The target is a flavodoxin domain-containing protein from Eubacteriales, possibly one domain of it: MKINAIVYTSNTGYTAQYAKMLGENTGLPVYTLAEAKGKLAGGDGIVYLGWLMAGMVKDYKKAAKRYNITAVCSVGMNPTGTQTQEVRNSNKIPENVPVFTLQGGYDYDRLRGINKFLMSIVSKILIKKISDNPNKTESDKEILDMLINGGSLVREENLAAVTDWLKKNGICNKP

The starting binder is a 66-residue minibinder: QSLRELHGDIADALFNGSRDYTYIAELIRRFIRLALDDPGEAESLISIVEKAVKEQMEKLAAEASQ

A model of the two together, with the target as the first chain:
Amino acid sequence: MKINAIVYTSNTGYTAQYAKMLGENTGLPVYTLAEAKGKLAGGDGIVYLGWLMAGMVKDYKKAAKRYNITAVCSVGMNPTGTQTQEVRNSNKIPENVPVFTLQGGYDYDRLRGINKFLMSIVSKILIKKISDNPNKTESDKEILDMLINGGSLVREENLAAVTDWLKKNGICNKP
Amino acid sequence: QSLRELHGDIADALFNGSRDYTYIAELIRRFIRLALDDPGEAESLISIVEKAVKEQMEKLAAEASQ
Repeated sequence: MKINAIVYTSNTGYTAQYAKMLGENTGLPVYTLAEAKGKLAGGDGIVYLGWLMAGMVKDYKKAAKRYNITAVCSVGMNPTGTQTQEVRNSNKIPENVPVFTLQGGYDYDRLRGINKFLMSIVSKILIKKISDNPNKTESDKEILDMLINGGSLVREENLAAVTDWLKKNGICNKP
Repeated sequence: QSLRELHGDIADALFNGSRDYTYIAELIRRFIRLALDDPGEAESLISIVEKAVKEQMEKLAAEASQ
């Protein structure tokens, strides 16, 4: 299997962060879907990353028409490794193409109007429930900090399954 | 579906600009019912959310007819 590049579509920057990390870990070039037109030939093998909404991976179908997608990474607010089957089903990703779901982060400064109001309601409830838990894990403390202050849950450890798969396919610059 | 998963799905929809407020409201309703022990408090807060969602959907419908 030949993988020529990492290609992504980002909205809030978290997908771009994962794509960059993956490029550094693998030595593969990293392009946005728009940049890839000038850099890749039709049918070239790619790892595709896109942000997630209602199970849909942004621009997946557009990327699949142009390139040979060897693996799909979604970036969303849910914990890494969850929703994998929902993402596969919603996007009709072939069974032979692995799907990896990655947790991104929150950018409260982007929210306006009703969306900010609605998000504040559900976040306040979750903050209280986590804060009231006397047995917080380190993951709980990180999520709590993100819920209060905003920020990223992008972590290199979340790419472990992706990098392991790439190693099994002969792609890794790091032992 | 866990409370944190519902929160994540709500966040995905709101941060990425979904205009499907019926879907958003359904997720928030499930979240509130799962999170709050007192059904009266849950239904009161849901009513506030659904009023706000209704007003937004009316606003979007009005914008579409311009």

The site combines a largely hydrophobic helical face of the target, from Ile114 to Lys129, with loops carrying Met53, Met77 and Tyr106. The binder's first helix touches both, while its second and third helices lie mainly against the helical face. All structures and binding effects described here are computed, not measured.

The first step substitutes Leu14Pro in the binder's first helix, and the binder is predicted to bind far worse. Leu14 rests against target Asn115, Leu118 and Met119, whereas proline touches only Ala54. Proline lacks an amide hydrogen and probably distorts the helix, which would explain why binder Phe15 also leaves target Tyr106, Asp107 and Tyr108. The starting design is kept.

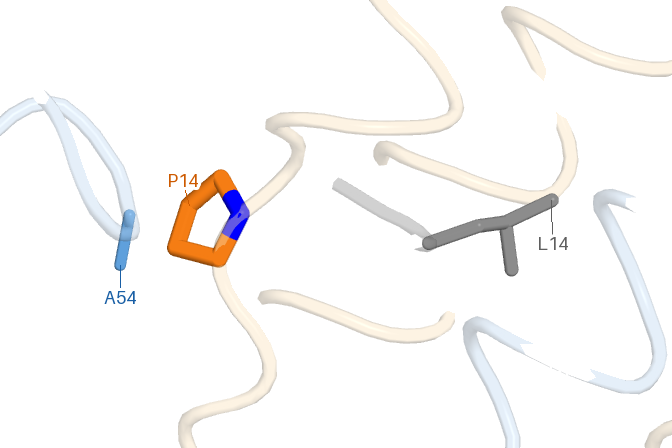
Leu14Pro near target Ala54, with the old binder laid onto the new pose, the old side chain gray, the new one orange and the target blue. Only one of the repeated predictions is pictured each time, with dashes for its possible hydrogen bonds; the description keeps to bonds found in a majority of the models.

The prediction for Asp9Asn, in the same helix, is a gain in binding. Both side chains hydrogen-bond to target Asn78 and Gln83. Target Glu86 lies nearby, so the neutral amide may preserve the bonds while relieving repulsion between negative charges. Asn9 is carried forward.

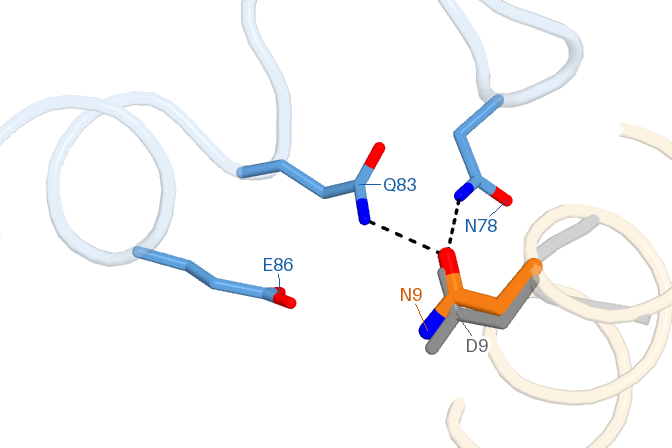
Asp9Asn with target Asn78, Gln83 and Glu86.

The Phe15Leu substitution is modelled as neutral for binding. The first helix's aromatic ring reaches target Met77, Tyr106, Asp107, Tyr108, Leu111 and Met119, while leucine retains only Tyr106 and Leu111. A smaller hydrophobic group apparently suffices, though it brings no advantage, and Phe15 stays.

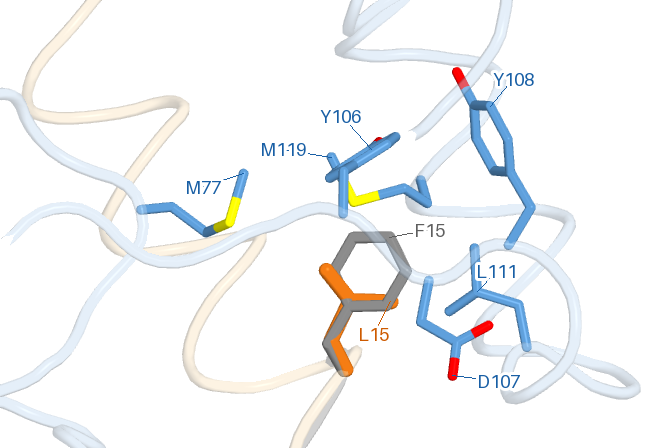
Phe15Leu among target Met77, Tyr106, Tyr108, Leu111 and Met119.

With Leu34Gln in the second helix, predicted binding is stronger than for the best design so far. Neither residue has a lasting contact with the target, and elsewhere binder Asp12 loses touch with target Gly76 and binder Asn16 loses a hydrogen bond to target Leu52. The contacts do not explain the gain. Gln34 is carried forward.

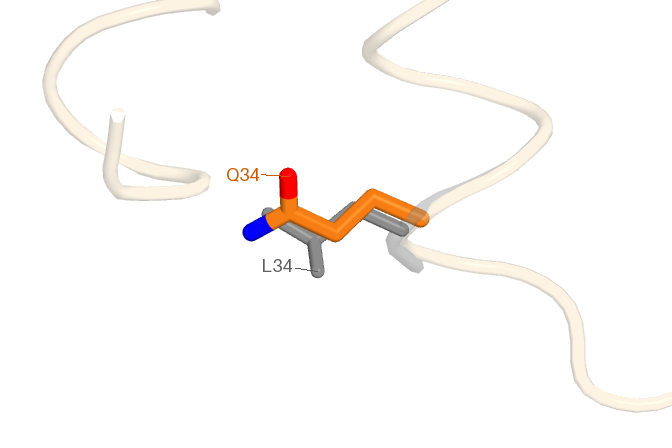
Leu34Gln, with no target residue close enough to be drawn.

In silico, Ala13Asp in the first helix should raise affinity. Alanine only grazes target Met53, whereas aspartate lies against it and hydrogen-bonds to the backbone of Ala54. Binder Asn16 also recovers its bond to target Leu52. A carboxylate is a good partner for a backbone NH, and it probably helps secure this loop. Asp13 joins Asn9 and Gln34 in the best design so far.

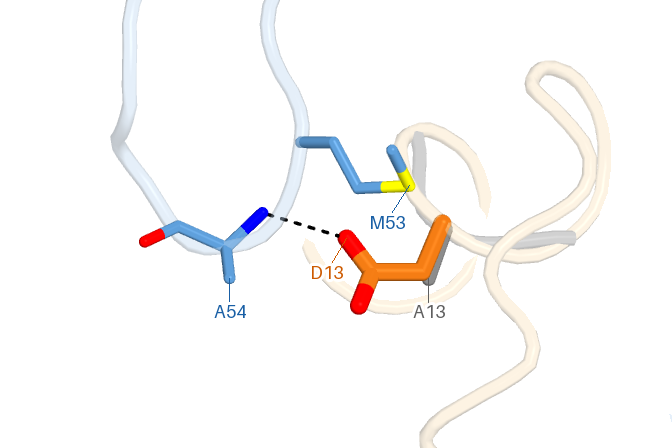
Ala13Asp beside target Met53 and Ala54.

If Gly8Leu is made, the binder is expected to bind far worse. Glycine, in the first helix, lies just within reach of target Met77, Asn78 and Tyr106. Leucine presses against Met77 and Asn78, and binder Asp12 loses contact with target Leu52. The helix probably passes too close to the target here to accommodate a bulky side chain, so Gly8 stays.

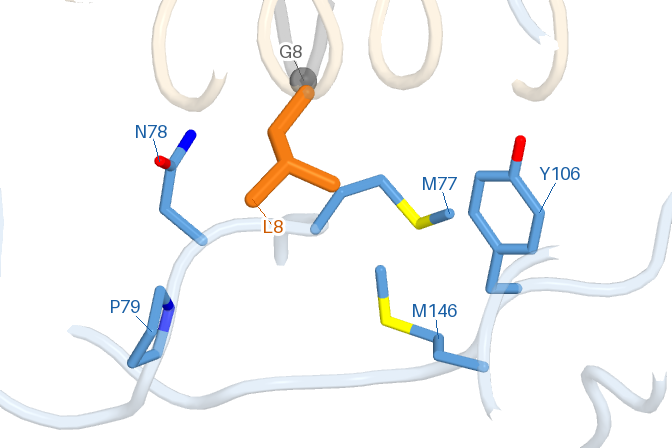
Gly8Leu with target Met77, Asn78, Pro79, Tyr106 and Met146.

The computed result of Asp12Ser, one helical turn along, is a loss of binding. Serine keeps the hydrogen bond to the backbone of target Met77 but gives up aspartate's close fit against Leu52 and Met77. This suggests that the larger, charged side chain offers more than the bond alone. Asp12 is retained.

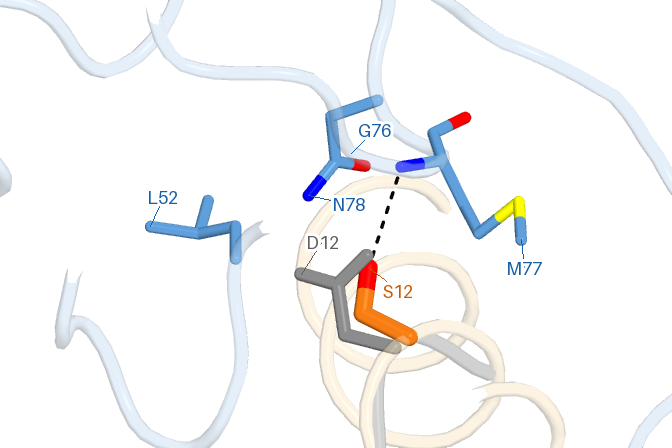
Asp12Ser with target Leu52, Gly76, Met77 and Asn78.

The Asp13Asn substitution is predicted to hurt binding. Asparagine only brushes target Met53 and Ala54, and the bond to the Ala54 backbone disappears. Since the two side chains are similar in size, the carboxylate's strength as an acceptor probably matters, and Asp13 stays. The same exchange was favorable at binder position 9, so its value depends on the surroundings.

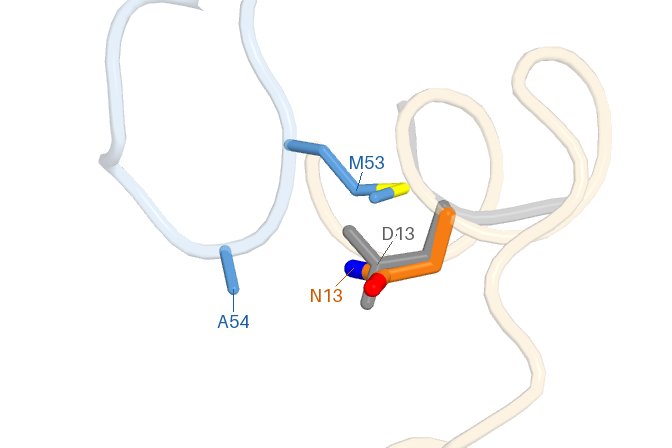
Asp13Asn beside target Met53 and Ala54.

With Leu45Met in the third helix, modelled binding is about the same as for the best design so far. Leucine touches target Ile121; methionine also reaches Ile125, and binder Ile48 meets target Phe117. Either side chain seems to suit this hydrophobic patch, and Leu45 is kept.

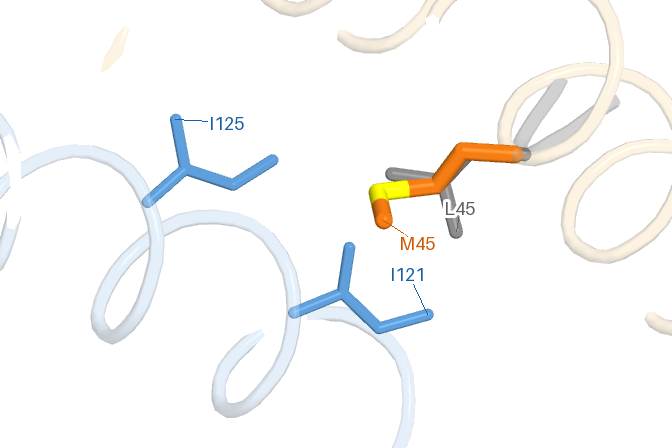
Leu45Met against target Ile121 and Ile125.

In silico, Asn16Val at the end of the first helix should leave affinity essentially unchanged. Valine cannot make asparagine's side-chain hydrogen bonds to target Asn11 and Leu52, but it keeps the backbone bond to Asn11 and the contact with Trp51, and adds Met53. Nonpolar contact may compensate for the lost bonds. Asn16 stays.

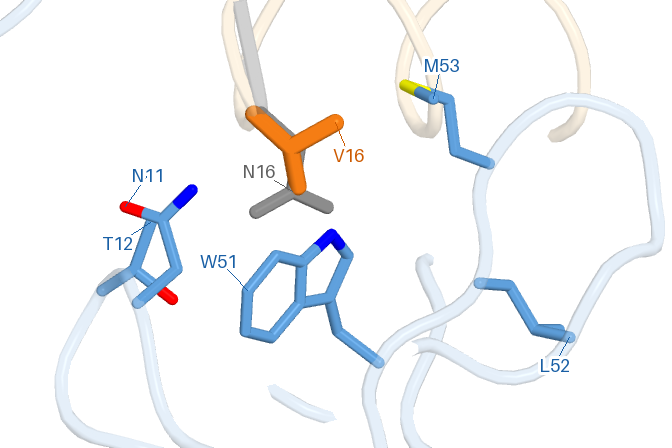
Asn16Val with target Asn11, Trp51, Leu52 and Met53.

If Leu14Tyr is made, the binder is predicted to bind worse. Tyrosine still touches target Asn115, Leu118 and Met119, though without the backbone bond to Asn115. Binder Phe15 loses target Met119, and binder Tyr21 loses target Leu118, suggesting that the large ring crowds its neighbors. Leu14 remains.

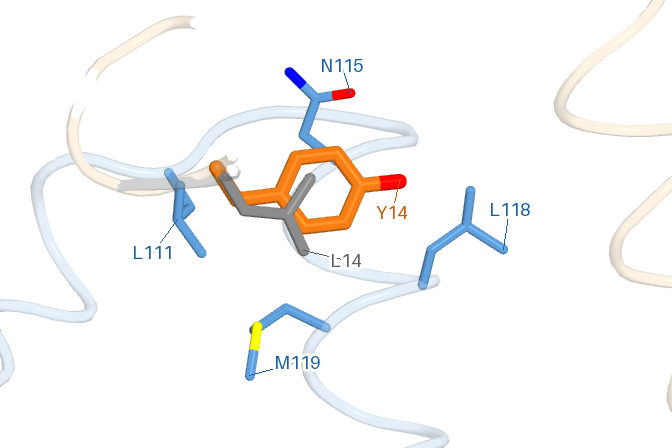
Leu14Tyr among target Leu111, Asn115, Leu118 and Met119.

The prediction for Leu14Asn is a large loss of binding. The binder shifts on the target, and residue 14 abandons Asn115, Leu118 and Met119 for Asn11 and Trp51. Binder His7 also loses its hydrogen bond to target Tyr106. Asparagine is near leucine in size, so its polarity is the likely problem in this hydrophobic spot. Leu14 is again kept.

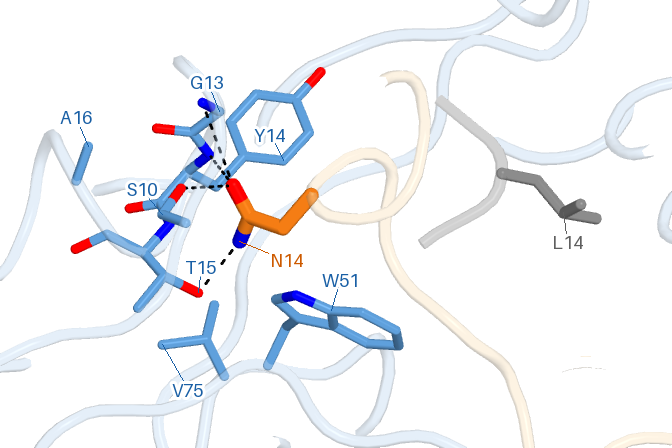
Leu14Asn near target Ser10, Tyr14, Trp51 and Val75, with the old binder laid onto the new pose.

The Leu45Ile substitution is computed to be neutral for binding. Isoleucine makes only glancing contact with target Ile121, while binder Ile48 gains target Phe117. With leucine, methionine and isoleucine faring alike, the exact shape here appears unimportant. Leu45 stays.

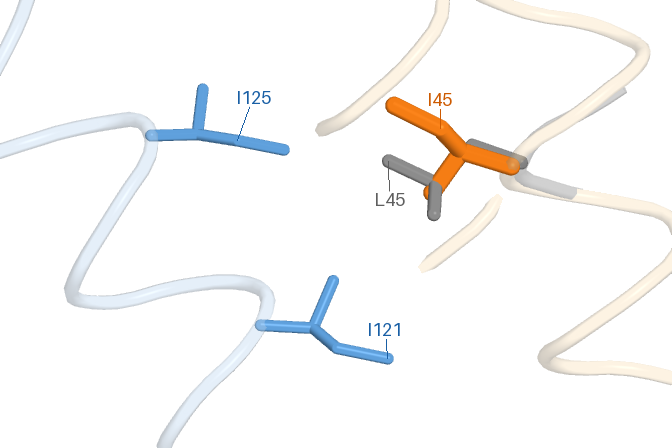
Leu45Ile near target Ile121 and Ile125.

With Ser18Asn, in the loop after the first helix, expected binding is about level with the best design so far. Both small polar residues lie against target Met53, and the amide finds no new partner, which probably accounts for the tie. Ser18 is retained.

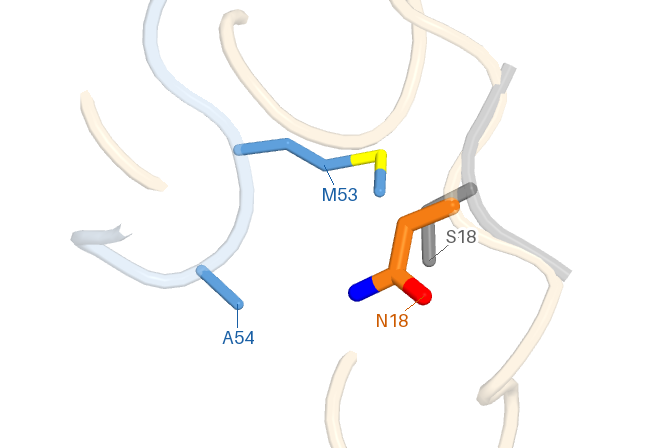
Ser18Asn beside target Met53 and Ala54.

In silico, Val53Phe in the binder's third helix should lower affinity. Valine touches target Leu118, and phenylalanine extends to Ile114 as well, but binder Tyr21 loses its own contact with Leu118. The ring may disturb an arrangement that already fits. Val53 stays.

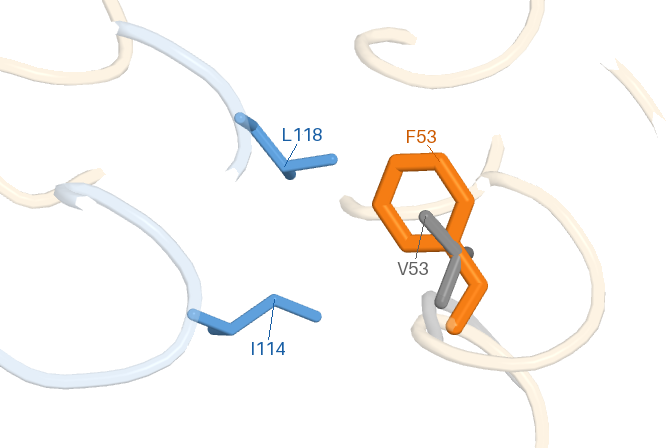
Val53Phe against target Ile114 and Leu118.

If Leu14Ile is made, the binder is predicted to bind about equally well. Isoleucine keeps target Asn115 and Met119, trades Leu118 for Leu111, and lacks the backbone bond to Asn115. That bond therefore seems dispensable, and a medium-sized aliphatic side chain looks like the real requirement. Leu14 is kept.

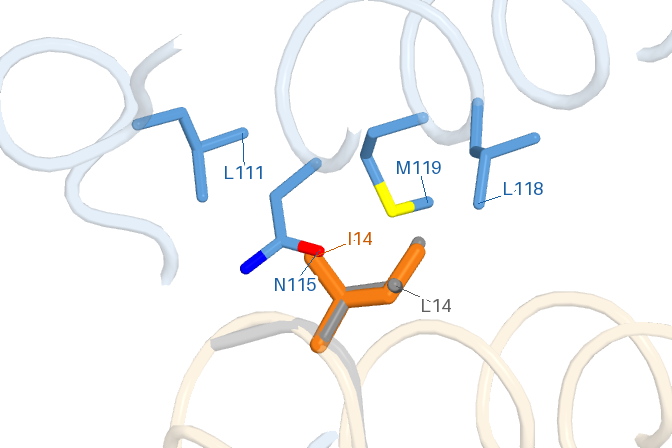
Leu14Ile among target Leu111, Asn115, Leu118 and Met119.

The computed result of Ala35Glu in the second helix is a loss of binding. Glutamate preserves the backbone hydrogen bond to target Lys129, adds a salt bridge to it and touches Ile125, while binder Arg4 loses target Ile130. These contacts do not readily explain the loss, although stripping water from a carboxylate can cost more than a salt bridge returns. Ala35 stays.

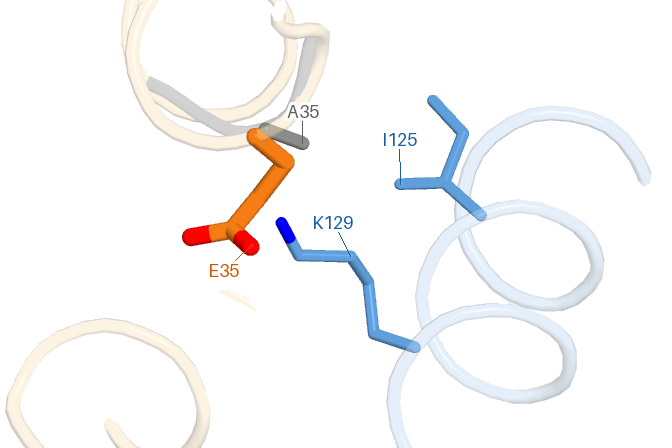
Ala35Glu with target Ile125 and Lys129.

The best design overall carries Asp9Asn, Ala13Asp and Leu34Gln. It is predicted to bind far better than the starting binder, and its interface is modelled with confidence.

Its sequence is: QSLRELHGNIADDLFNGSRDYTYIAELIRRFIRQALDDPGEAESLISIVEKAVKEQMEKLAAEASQ

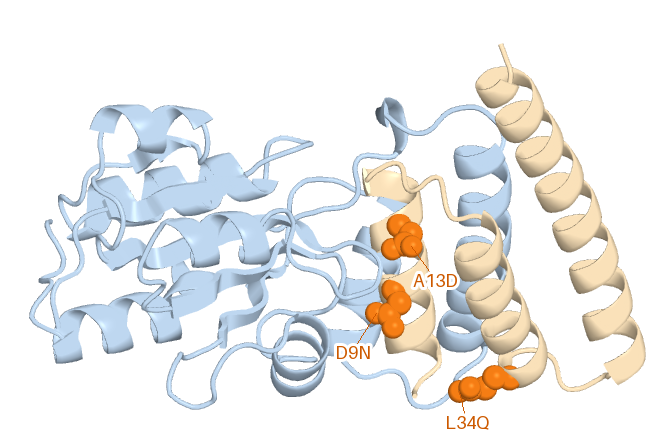
The final complex, with the target pale blue, the binder pale orange and the side chains that differ from the start as orange spheres.

Against this target, the predictions favor a hydrophobic center bordered by well-matched polar groups. Binder position 14 needs a medium aliphatic side chain, leucine or isoleucine, facing target Asn115 and Met119. Position 15 accepts phenylalanine or leucine against target Tyr106 and Leu111. Binder Arg4, His7, Tyr21, Ile28 and Phe31 also cover the target's helical surface, though their importance is untested.

Along the target's loops, the models prefer aspartate at binder positions 12 and 13, bonding to the backbones of target Met77 and Ala54, and neutral asparagine at position 9, near target Glu86. Glutamine is favored over leucine at binder position 34 for reasons that remain unclear, and positions 16, 18 and 45 tolerate the alternatives tried. The predictions argue against bulk at binder positions 8 and 53, proline, tyrosine or asparagine at 14, and glutamate at 35. Extra contacts alone are no assurance of better predicted binding.